# Minibinder edits against an Acidaminobacter universal stress protein

The target was a nucleotide-binding universal stress protein of the UspA family from Acidaminobacter.

Target sequence: MRKLLVPIDSNTLPDSLKKLLEDFVAVMDYEVTLIYVTPISRNQVHGDLMAFREENEALFEDLAKNMLSEVEAELKAVGIERIQKVHVMGDPAEEILKFAEAGEFHSIAMNSRGMSAVKRLLIGSVTNKIVHHATIPVIVVK

Starting binder: DLLERLREEFPGMNLYFNEEDKSLEARFDGSPFEFIFRESEEEIIKSVKEIYRAYKKILERRR

This is the structural model for those sequences.
Amino acid sequence: MRKLLVPIDSNTLPDSLKKLLEDFVAVMDYEVTLIYVTPISRNQVHGDLMAFREENEALFEDLAKNMLSEVEAELKAVGIERIQKVHVMGDPAEEILKFAEAGEFHSIAMNSRGMSAVKRLLIGSVTNKIVHHATIPVIVVK
Amino acid sequence: DLLERLREEFPGMNLYFNEEDKSLEARFDGSPFEFIFRESEEEIIKSVKEIYRAYKKILERRR
Repeated sequence: MRKLLVPIDSNTLPDSLKKLLEDFVAVMDYEVTLIYVTPISRNQVHGDLMAFREENEALFEDLAKNMLSEVEAELKAVGIERIQKVHVMGDPAEEILKFAEAGEFHSIAMNSRGMSAVKRLLIGSVTNKIVHHATIPVIVVK
Repeated sequence: DLLERLREEFPGMNLYFNEEDKSLEARFDGSPFEFIFRESEEEIIKSVKEIYRAYKKILERRR
């Protein structure tokens, strides 16, 4: 059984990424881990921002849980049943890379947000950072 | 070198080494996705073999 890390940033997956998962999960025997990162980092502590984070932690957890559950439902609808859900707070690229290394993931699957092959360098900032720093395979869907 | 070995063993893949990123990139013709590897040579060979076999099986299921 192989572990696949799938970062999300909304309550749905892009169609191309969903099709990738539908095709590869059965063939590769993947367990899918959905990860959402609330982009509020303790390392950027400034008085009002840190207090805001602490006062709203339960709200951020609830929002993330709902988002993850909606994506999970989409994947279950196409026959993907082995799904884990993870929420963390921090810098998205840093947290995703850290989690991938700690969890012994086989690969990370991400969407390039519609970048053309000719303009690959204009991919999303989080995807670009993951591609540049990941030590496991990264699957990028256009 | 690693690229030539992979091209010989897996002729259906388009392989490119990105010098700026220090990464190996792989794509099948007509595929909407790209694989990016920054592992050791031994791990890259293993991963490419797995992905090649998986993609061939996916194509067979689409027929």

All structures and outcomes were computed rather than measured, with each effect inferred by comparing predicted interfaces.

## Trial 1: E34F, I58L

Binder strand residue E34 shared a backbone hydrogen bond with target V140, while helical I58 lay against target D23, F24 and V27. The variant was predicted to bind far worse than the running best, the starting design. No reliable complex emerged, leaving the cause open.

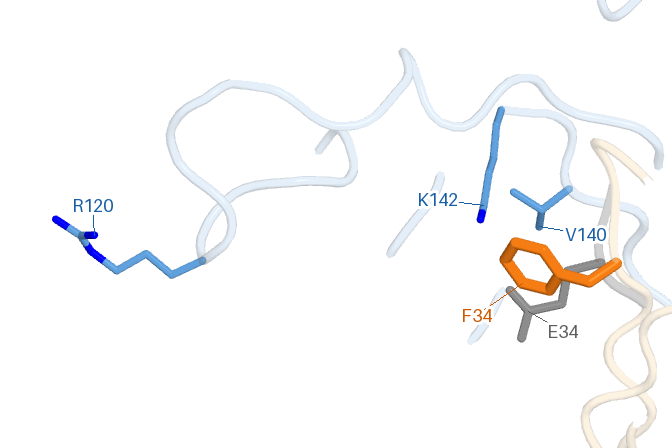
E34F near target R120, V140 and K142, with the old side chain gray, the new one orange and target residues blue. In every panel, a dashed line is a polar contact in that particular model; the text counts only contacts that most of the models share.

## Trial 2: F33M, R38M

In the binder's loops, F33 touched target L20, F24 and V141, and R38 hydrogen-bonded to the backbone of target V131, H132 and A134. Incorporating both methionines sharply reduced predicted affinity. Docking became uncertain, perhaps because methionine offers neither a flat ring nor arginine's hydrogen-bond donors.

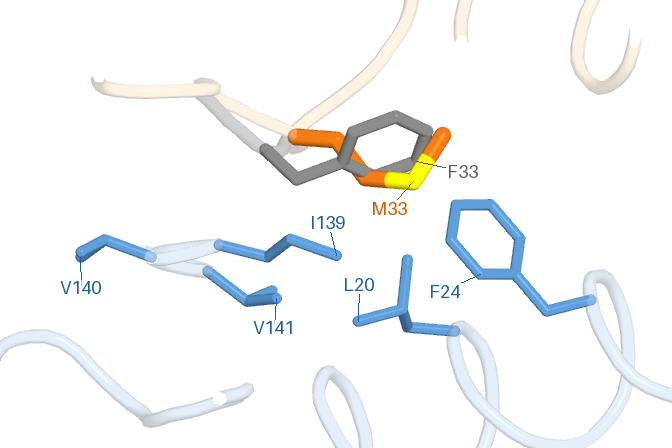
F33M near target L20, F24 and V141.

## Trial 3: F33Q, I36V

Binder F33 occupied that hydrophobic patch, and strand residue I36 touched target V131 and paired backbones with V138. When these edits were modeled, the complex was greatly destabilized. No dependable arrangement remained; both edits removed nonpolar surface, which may have mattered.

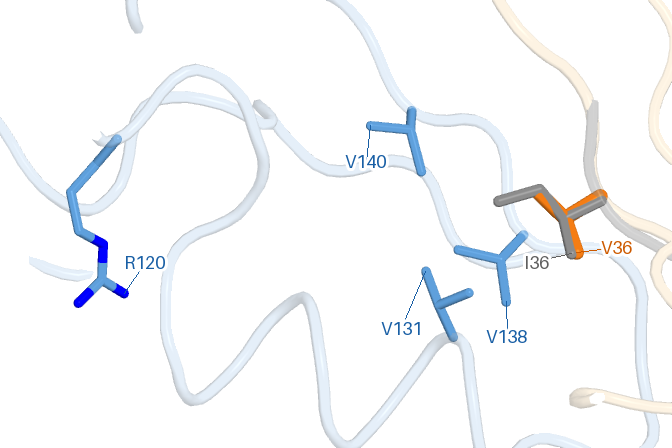
I36V near target V131, V138 and V140.

## Trial 4: N18G, E50R, R62P

Binder N18 grazed target R120. On the binder's second helix, E50 formed a salt bridge with target R2 and a hydrogen bond with H106, while R62 formed a salt bridge with target D23. The variant was a far worse predicted binder than the running best, with no settled position. Losing both charge pairs and introducing a positive charge near target R2 were plausible causes.

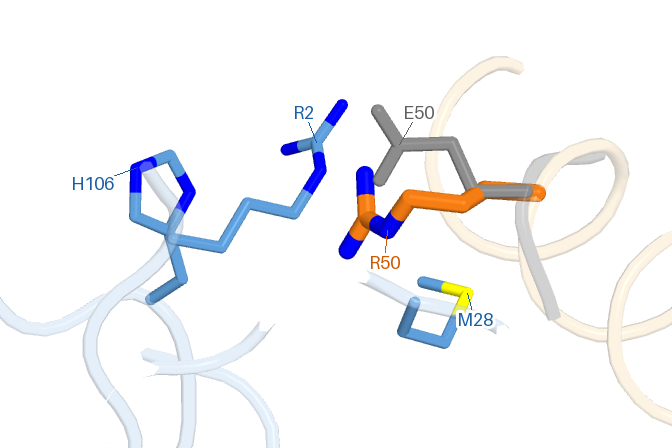
E50R near target R2, M28 and H106.

## Trial 5: F35L, A54F

Binder strand residue F35 contacted target F24 and I139, and helical A54 met target F24 and M28. Incorporating the pair reduced predicted affinity. Without a trustworthy complex, either lost aromatic contact at 35 or crowding at 54 remained possible.

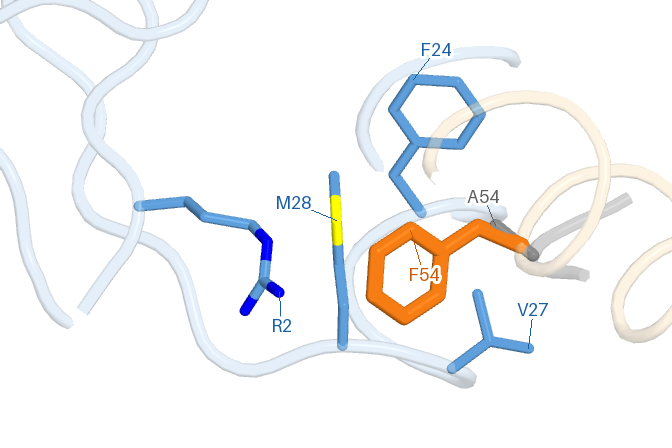
A54F near target F24, V27 and M28.

## Trial 6: F33N, E34Q, F37V

Binder F33 covered target L20, F24 and V141, E34 paired with target V140, and strand residue F37 rested against target P137. When the edits were modeled, the complex was strongly destabilized. Its geometry was unresolved, but removing two rings probably cost hydrophobic contact.

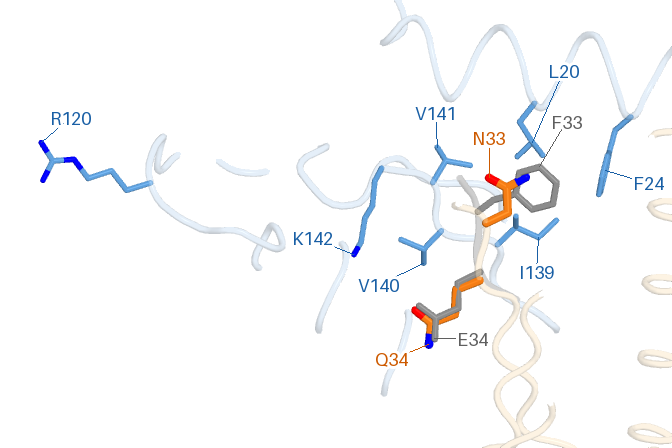
F33N and E34Q near target L20, F24, V140 and V141.

## Trial 7: R27I, E34F

Binder strand residue R27 sat near the like-charged target K142, and E34 bonded to target V140 through its backbone. The variant was predicted to bind worse than the running best and could not be placed reliably. E34F had now appeared in two setbacks, though the earlier contacts explained neither.

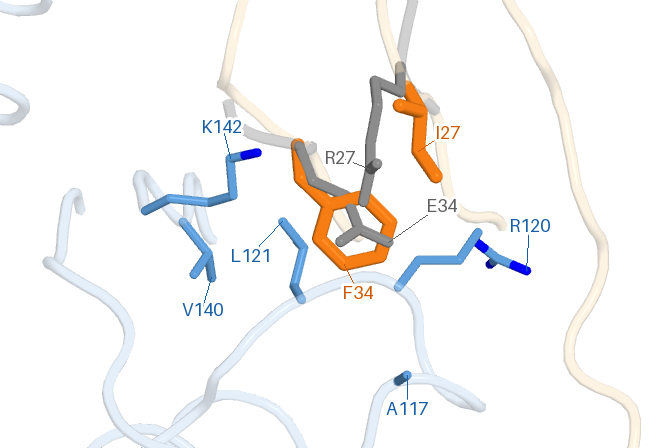
E34F and R27I near target R120, V140 and K142.

## Trial 8: D21S, P32Y, F37L, R62I

Binder loop residues D21 and P32 engaged the target, the former at R120 and H132, the latter at K142's backbone. Binder F37 touched target P137, and R62 paired with target D23. Incorporating all four edits greatly reduced predicted affinity. No clear docking survived, and the blame could not be divided.

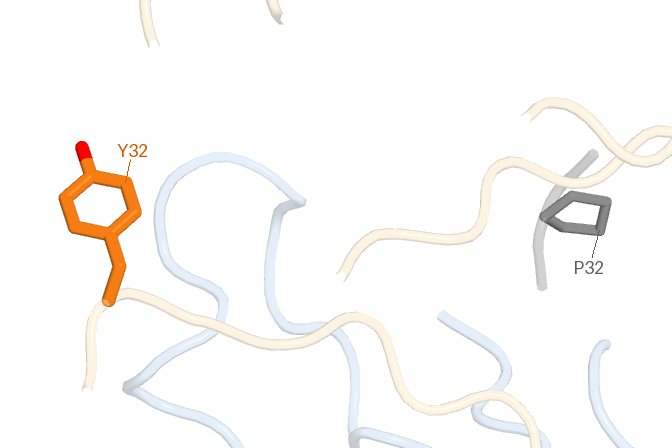
P32Y laid onto the earlier design's pose, with no target residue close enough to draw.

## Trial 9: R27Y, S47F

Binder R27 neighbored target K142, while helical S47 only brushed target P137. When the pair was modeled, the complex was essentially unaffected, and the edits were not kept. Binder Y27 made no lasting target contact, F47 reached target H106, S107 and P137, and binder I51 gained contact with target F24. The extra contacts did not explain the unchanged result.

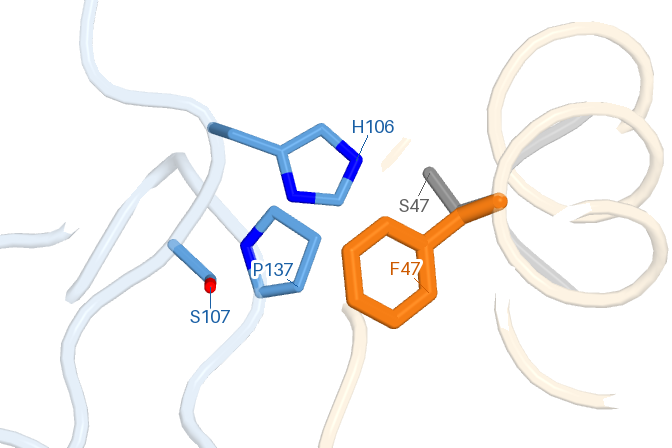
S47F near target H106, S107 and P137.

## Trial 10: F33L, I36W, F37L, R62P

Binder F33, I36 and F37 made nonpolar contacts, including target F24, V131 and P137 respectively, and R62 paired with target D23. The variant was predicted to bind far worse than the running best, with no convincing placement. Lost rings, tryptophan's bulk or the lost salt bridge could each have contributed.

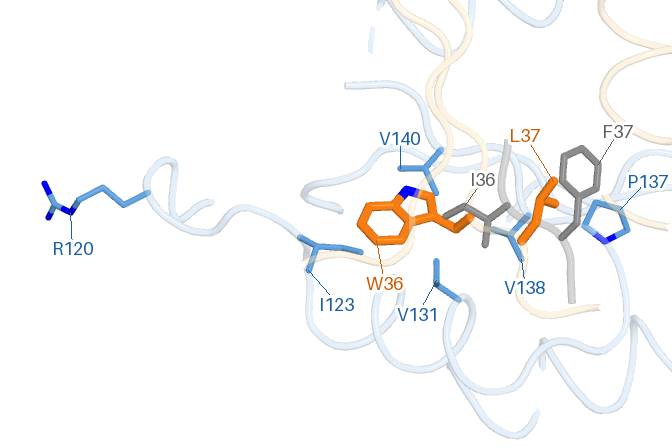
I36W and F37L near target V131, P137 and V138.

## Trial 11: E8K, F33Y

Binder E8, on the first helix, had no persistent target contact, while F33 touched target L20, F24 and V141. Incorporating the pair greatly boosted predicted affinity, making this the running best. Binder Y33 kept those contacts and added a hydrogen bond to target D23, and binder P32 now touched target V141. K8 stayed clear of the target, so tyrosine's combination of ring and hydroxyl was the likelier cause, although it was not tested alone.

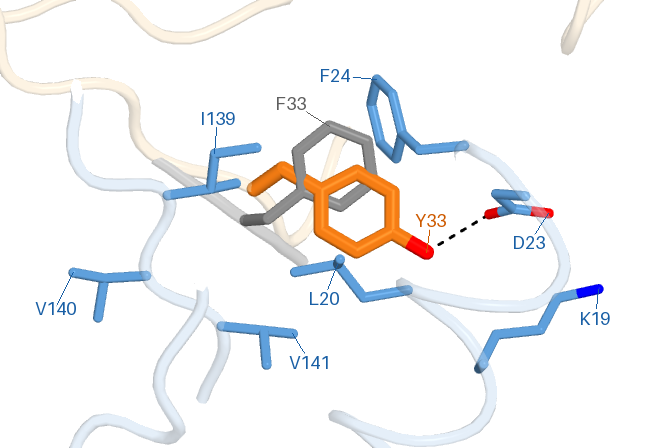
F33Y near target L20, D23, F24 and V141.

## Trial 12: P32V, R38Y

Binder P32 lay against target V141, and R38 bonded to the backbone of target V131, H132 and A134. When these edits were modeled, the complex was severely destabilized. No reliable structure resulted; the loop at 32 may have loosened, or tyrosine failed to replace arginine's bonds.

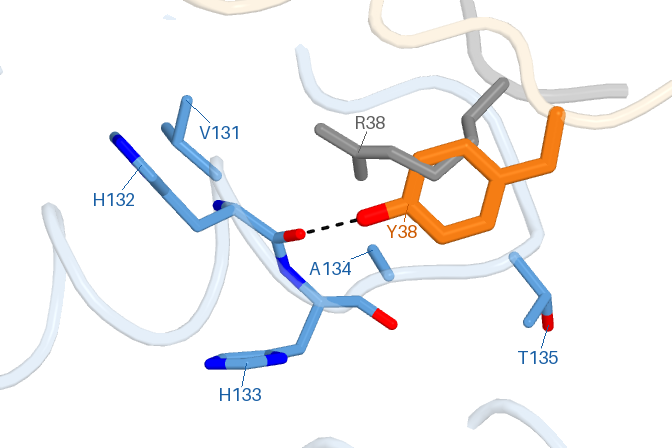
R38Y near target V131, H132 and A134.

## Trial 13: Y33F, E39R, Y55F, R62M

Binder Y33 and R62 both bonded to target D23, with R62 also near the like-charged K19. Binder loop residue E39 touched target P137, and helical Y55 skimmed target F24. The variant was a far worse predicted binder than the running best, and its placement was uncertain. Removing both polar links to target D23 was one possible reason.

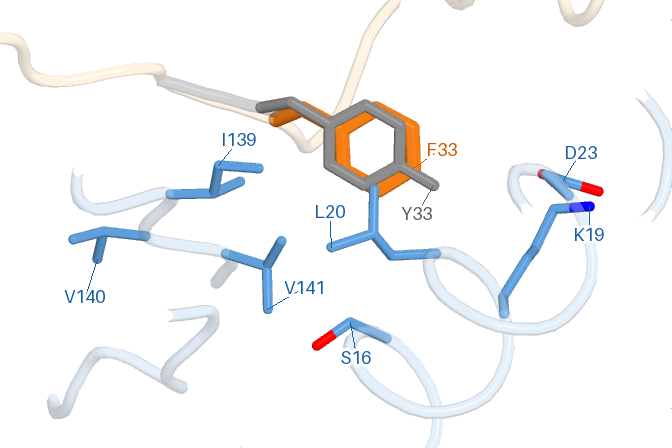
Y33F near target K19, L20 and D23.

## Trial 14: P32W, Y33M, A54W, I58Y

Binder P32 and Y33 met target V141, Y33 also bonded to target D23, and A54 and I58 lay along target F24 and V27. Incorporating these edits sharply reduced predicted affinity, leaving no credible docking. Three larger side chains may have crowded a surface that also lost its tyrosine.

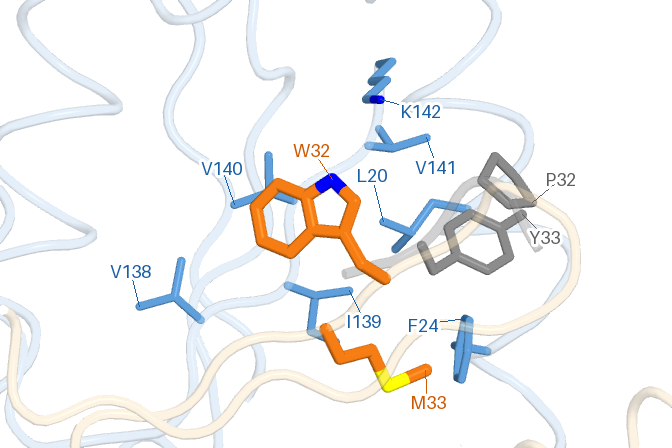
P32W and Y33M laid onto the earlier design's pose, near target L20, F24 and V141.

## Trial 15: D21S, E39M, L59V

Binder D21 hydrogen-bonded to target H132, E39 touched target P137, and helical L59 had no regular target contact. When the edits were modeled, the complex was stabilized, and this became the running best. Binder S21 touched target H132 without the hydrogen bond, V59 remained out of contact, and R38 lost its bond to target V131. Binder M39 reached both target I136 and P137, so a better nonpolar match plausibly helped, though no edit was isolated.

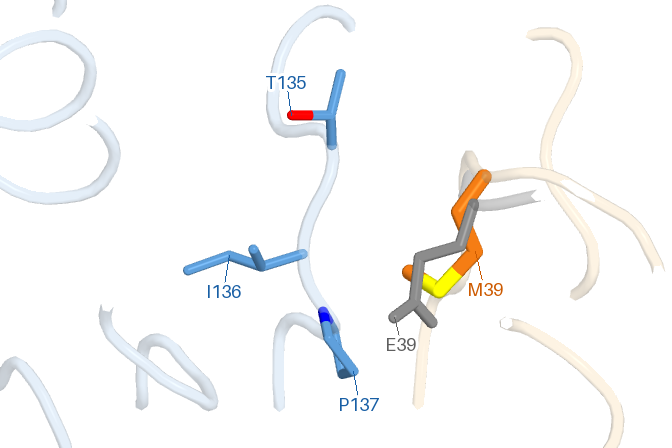
E39M near target T135, I136 and P137.

## Trial 16: E20A, R27Q, R38L, I58T

Binder loop residue E20 lightly touched target H132, R27 had no stable contact, R38 bonded to target H132's backbone, and I58 met target D23, F24 and V27. The variant was predicted to bind far worse than the running best and found no definite position. Leucine could not supply arginine's bond, and threonine offered less nonpolar surface; either might have been responsible.

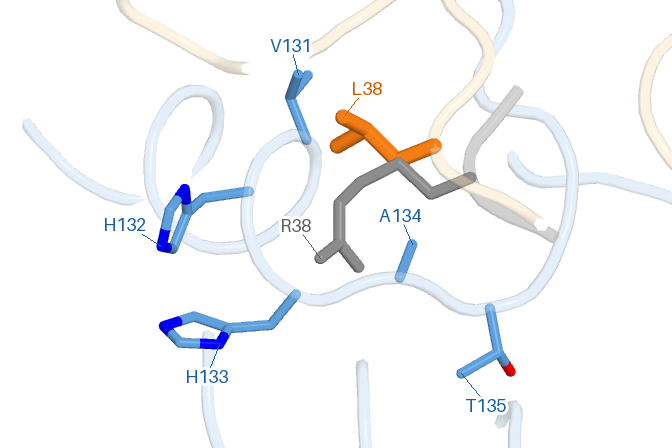
R38L near target V131, H132 and A134.

## Trial 17: E25R, E34L, I51F, K57E

Binder E25, on a strand, and I51, on the second helix, lacked consistent target contacts. Binder E34 paired with target V140, and helical K57 touched target V27. Incorporating the four edits boosted predicted affinity, and they were carried forward. Binder R25 grazed target V131, while L34 and E57 preserved the existing contacts. Binder F51 reached target M28, H106, P137 and I139, suggesting that its ring filled unused space, though the credit could not be separated.

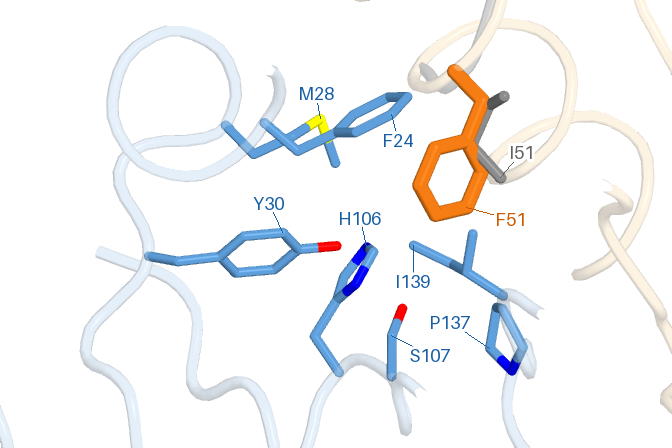
I51F near target M28, H106, P137 and I139.

## Trial 18: R38I, E50K, F51Q

Binder R38 bonded to the backbone of target H132 and A134, E50 engaged target R2 and H106, and F51 lay among target M28, H106, P137 and I139. When these edits were modeled, the complex was greatly destabilized and its arrangement became unreliable. Lost hydrogen bonds, a reversed charge and a missing ring were all candidate causes.

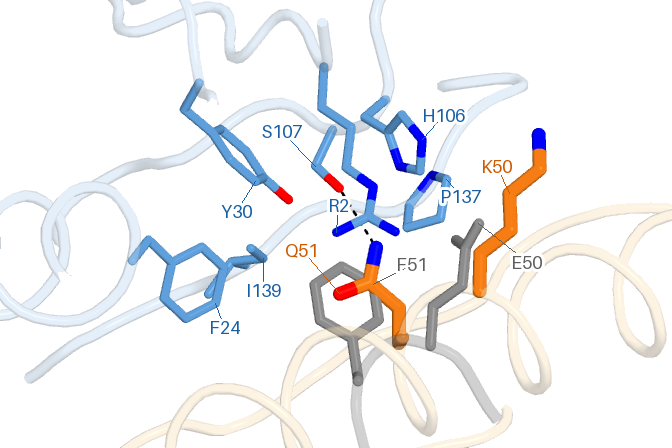
F51Q and E50K near target R2, H106, P137 and I139.

## The best design and the target's preferences

The best design came from trial 17 and carried E8K, D21S, E25R, F33Y, E34L, E39M, I51F, K57E and L59V. It had a confidently modeled interface and was predicted to bind far better than the start.

Final binder: DLLERLRKEFPGMNLYFNEESKSLRARFDGSPYLFIFRMSEEEIIKSVKEFYRAYKEIVERRR

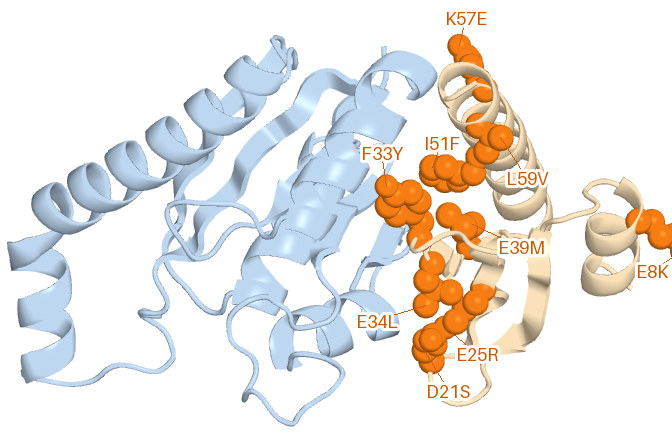
The final complex, with the target pale blue, the binder pale orange and side chains changed from the start as orange spheres.

The predictions favored a binder strand pairing with target V140 and V138 through the backbone at positions 34 and 36, surrounded by nonpolar contacts. Binder Y33 suited target L20, F24 and V141 while offering a hydroxyl to D23. Binder F35 and F51 covered target I139, I36 met target V131, and F37 and M39 covered target P137. A small A54 and an aliphatic I58 fitted against the target helix around F24.

At the edges, the models favored binder R38 for the backbone of target H132 and A134, acidic E50 for target R2, and basic R62 for target D23.

Since edits always came in groups, the warnings remain inferences. The predictions argued against nonaromatic residues at binder positions 33, 35 and 37, replacing P32 or R38, a positive charge at 50, a polar residue at 51, and bulky rings at 54.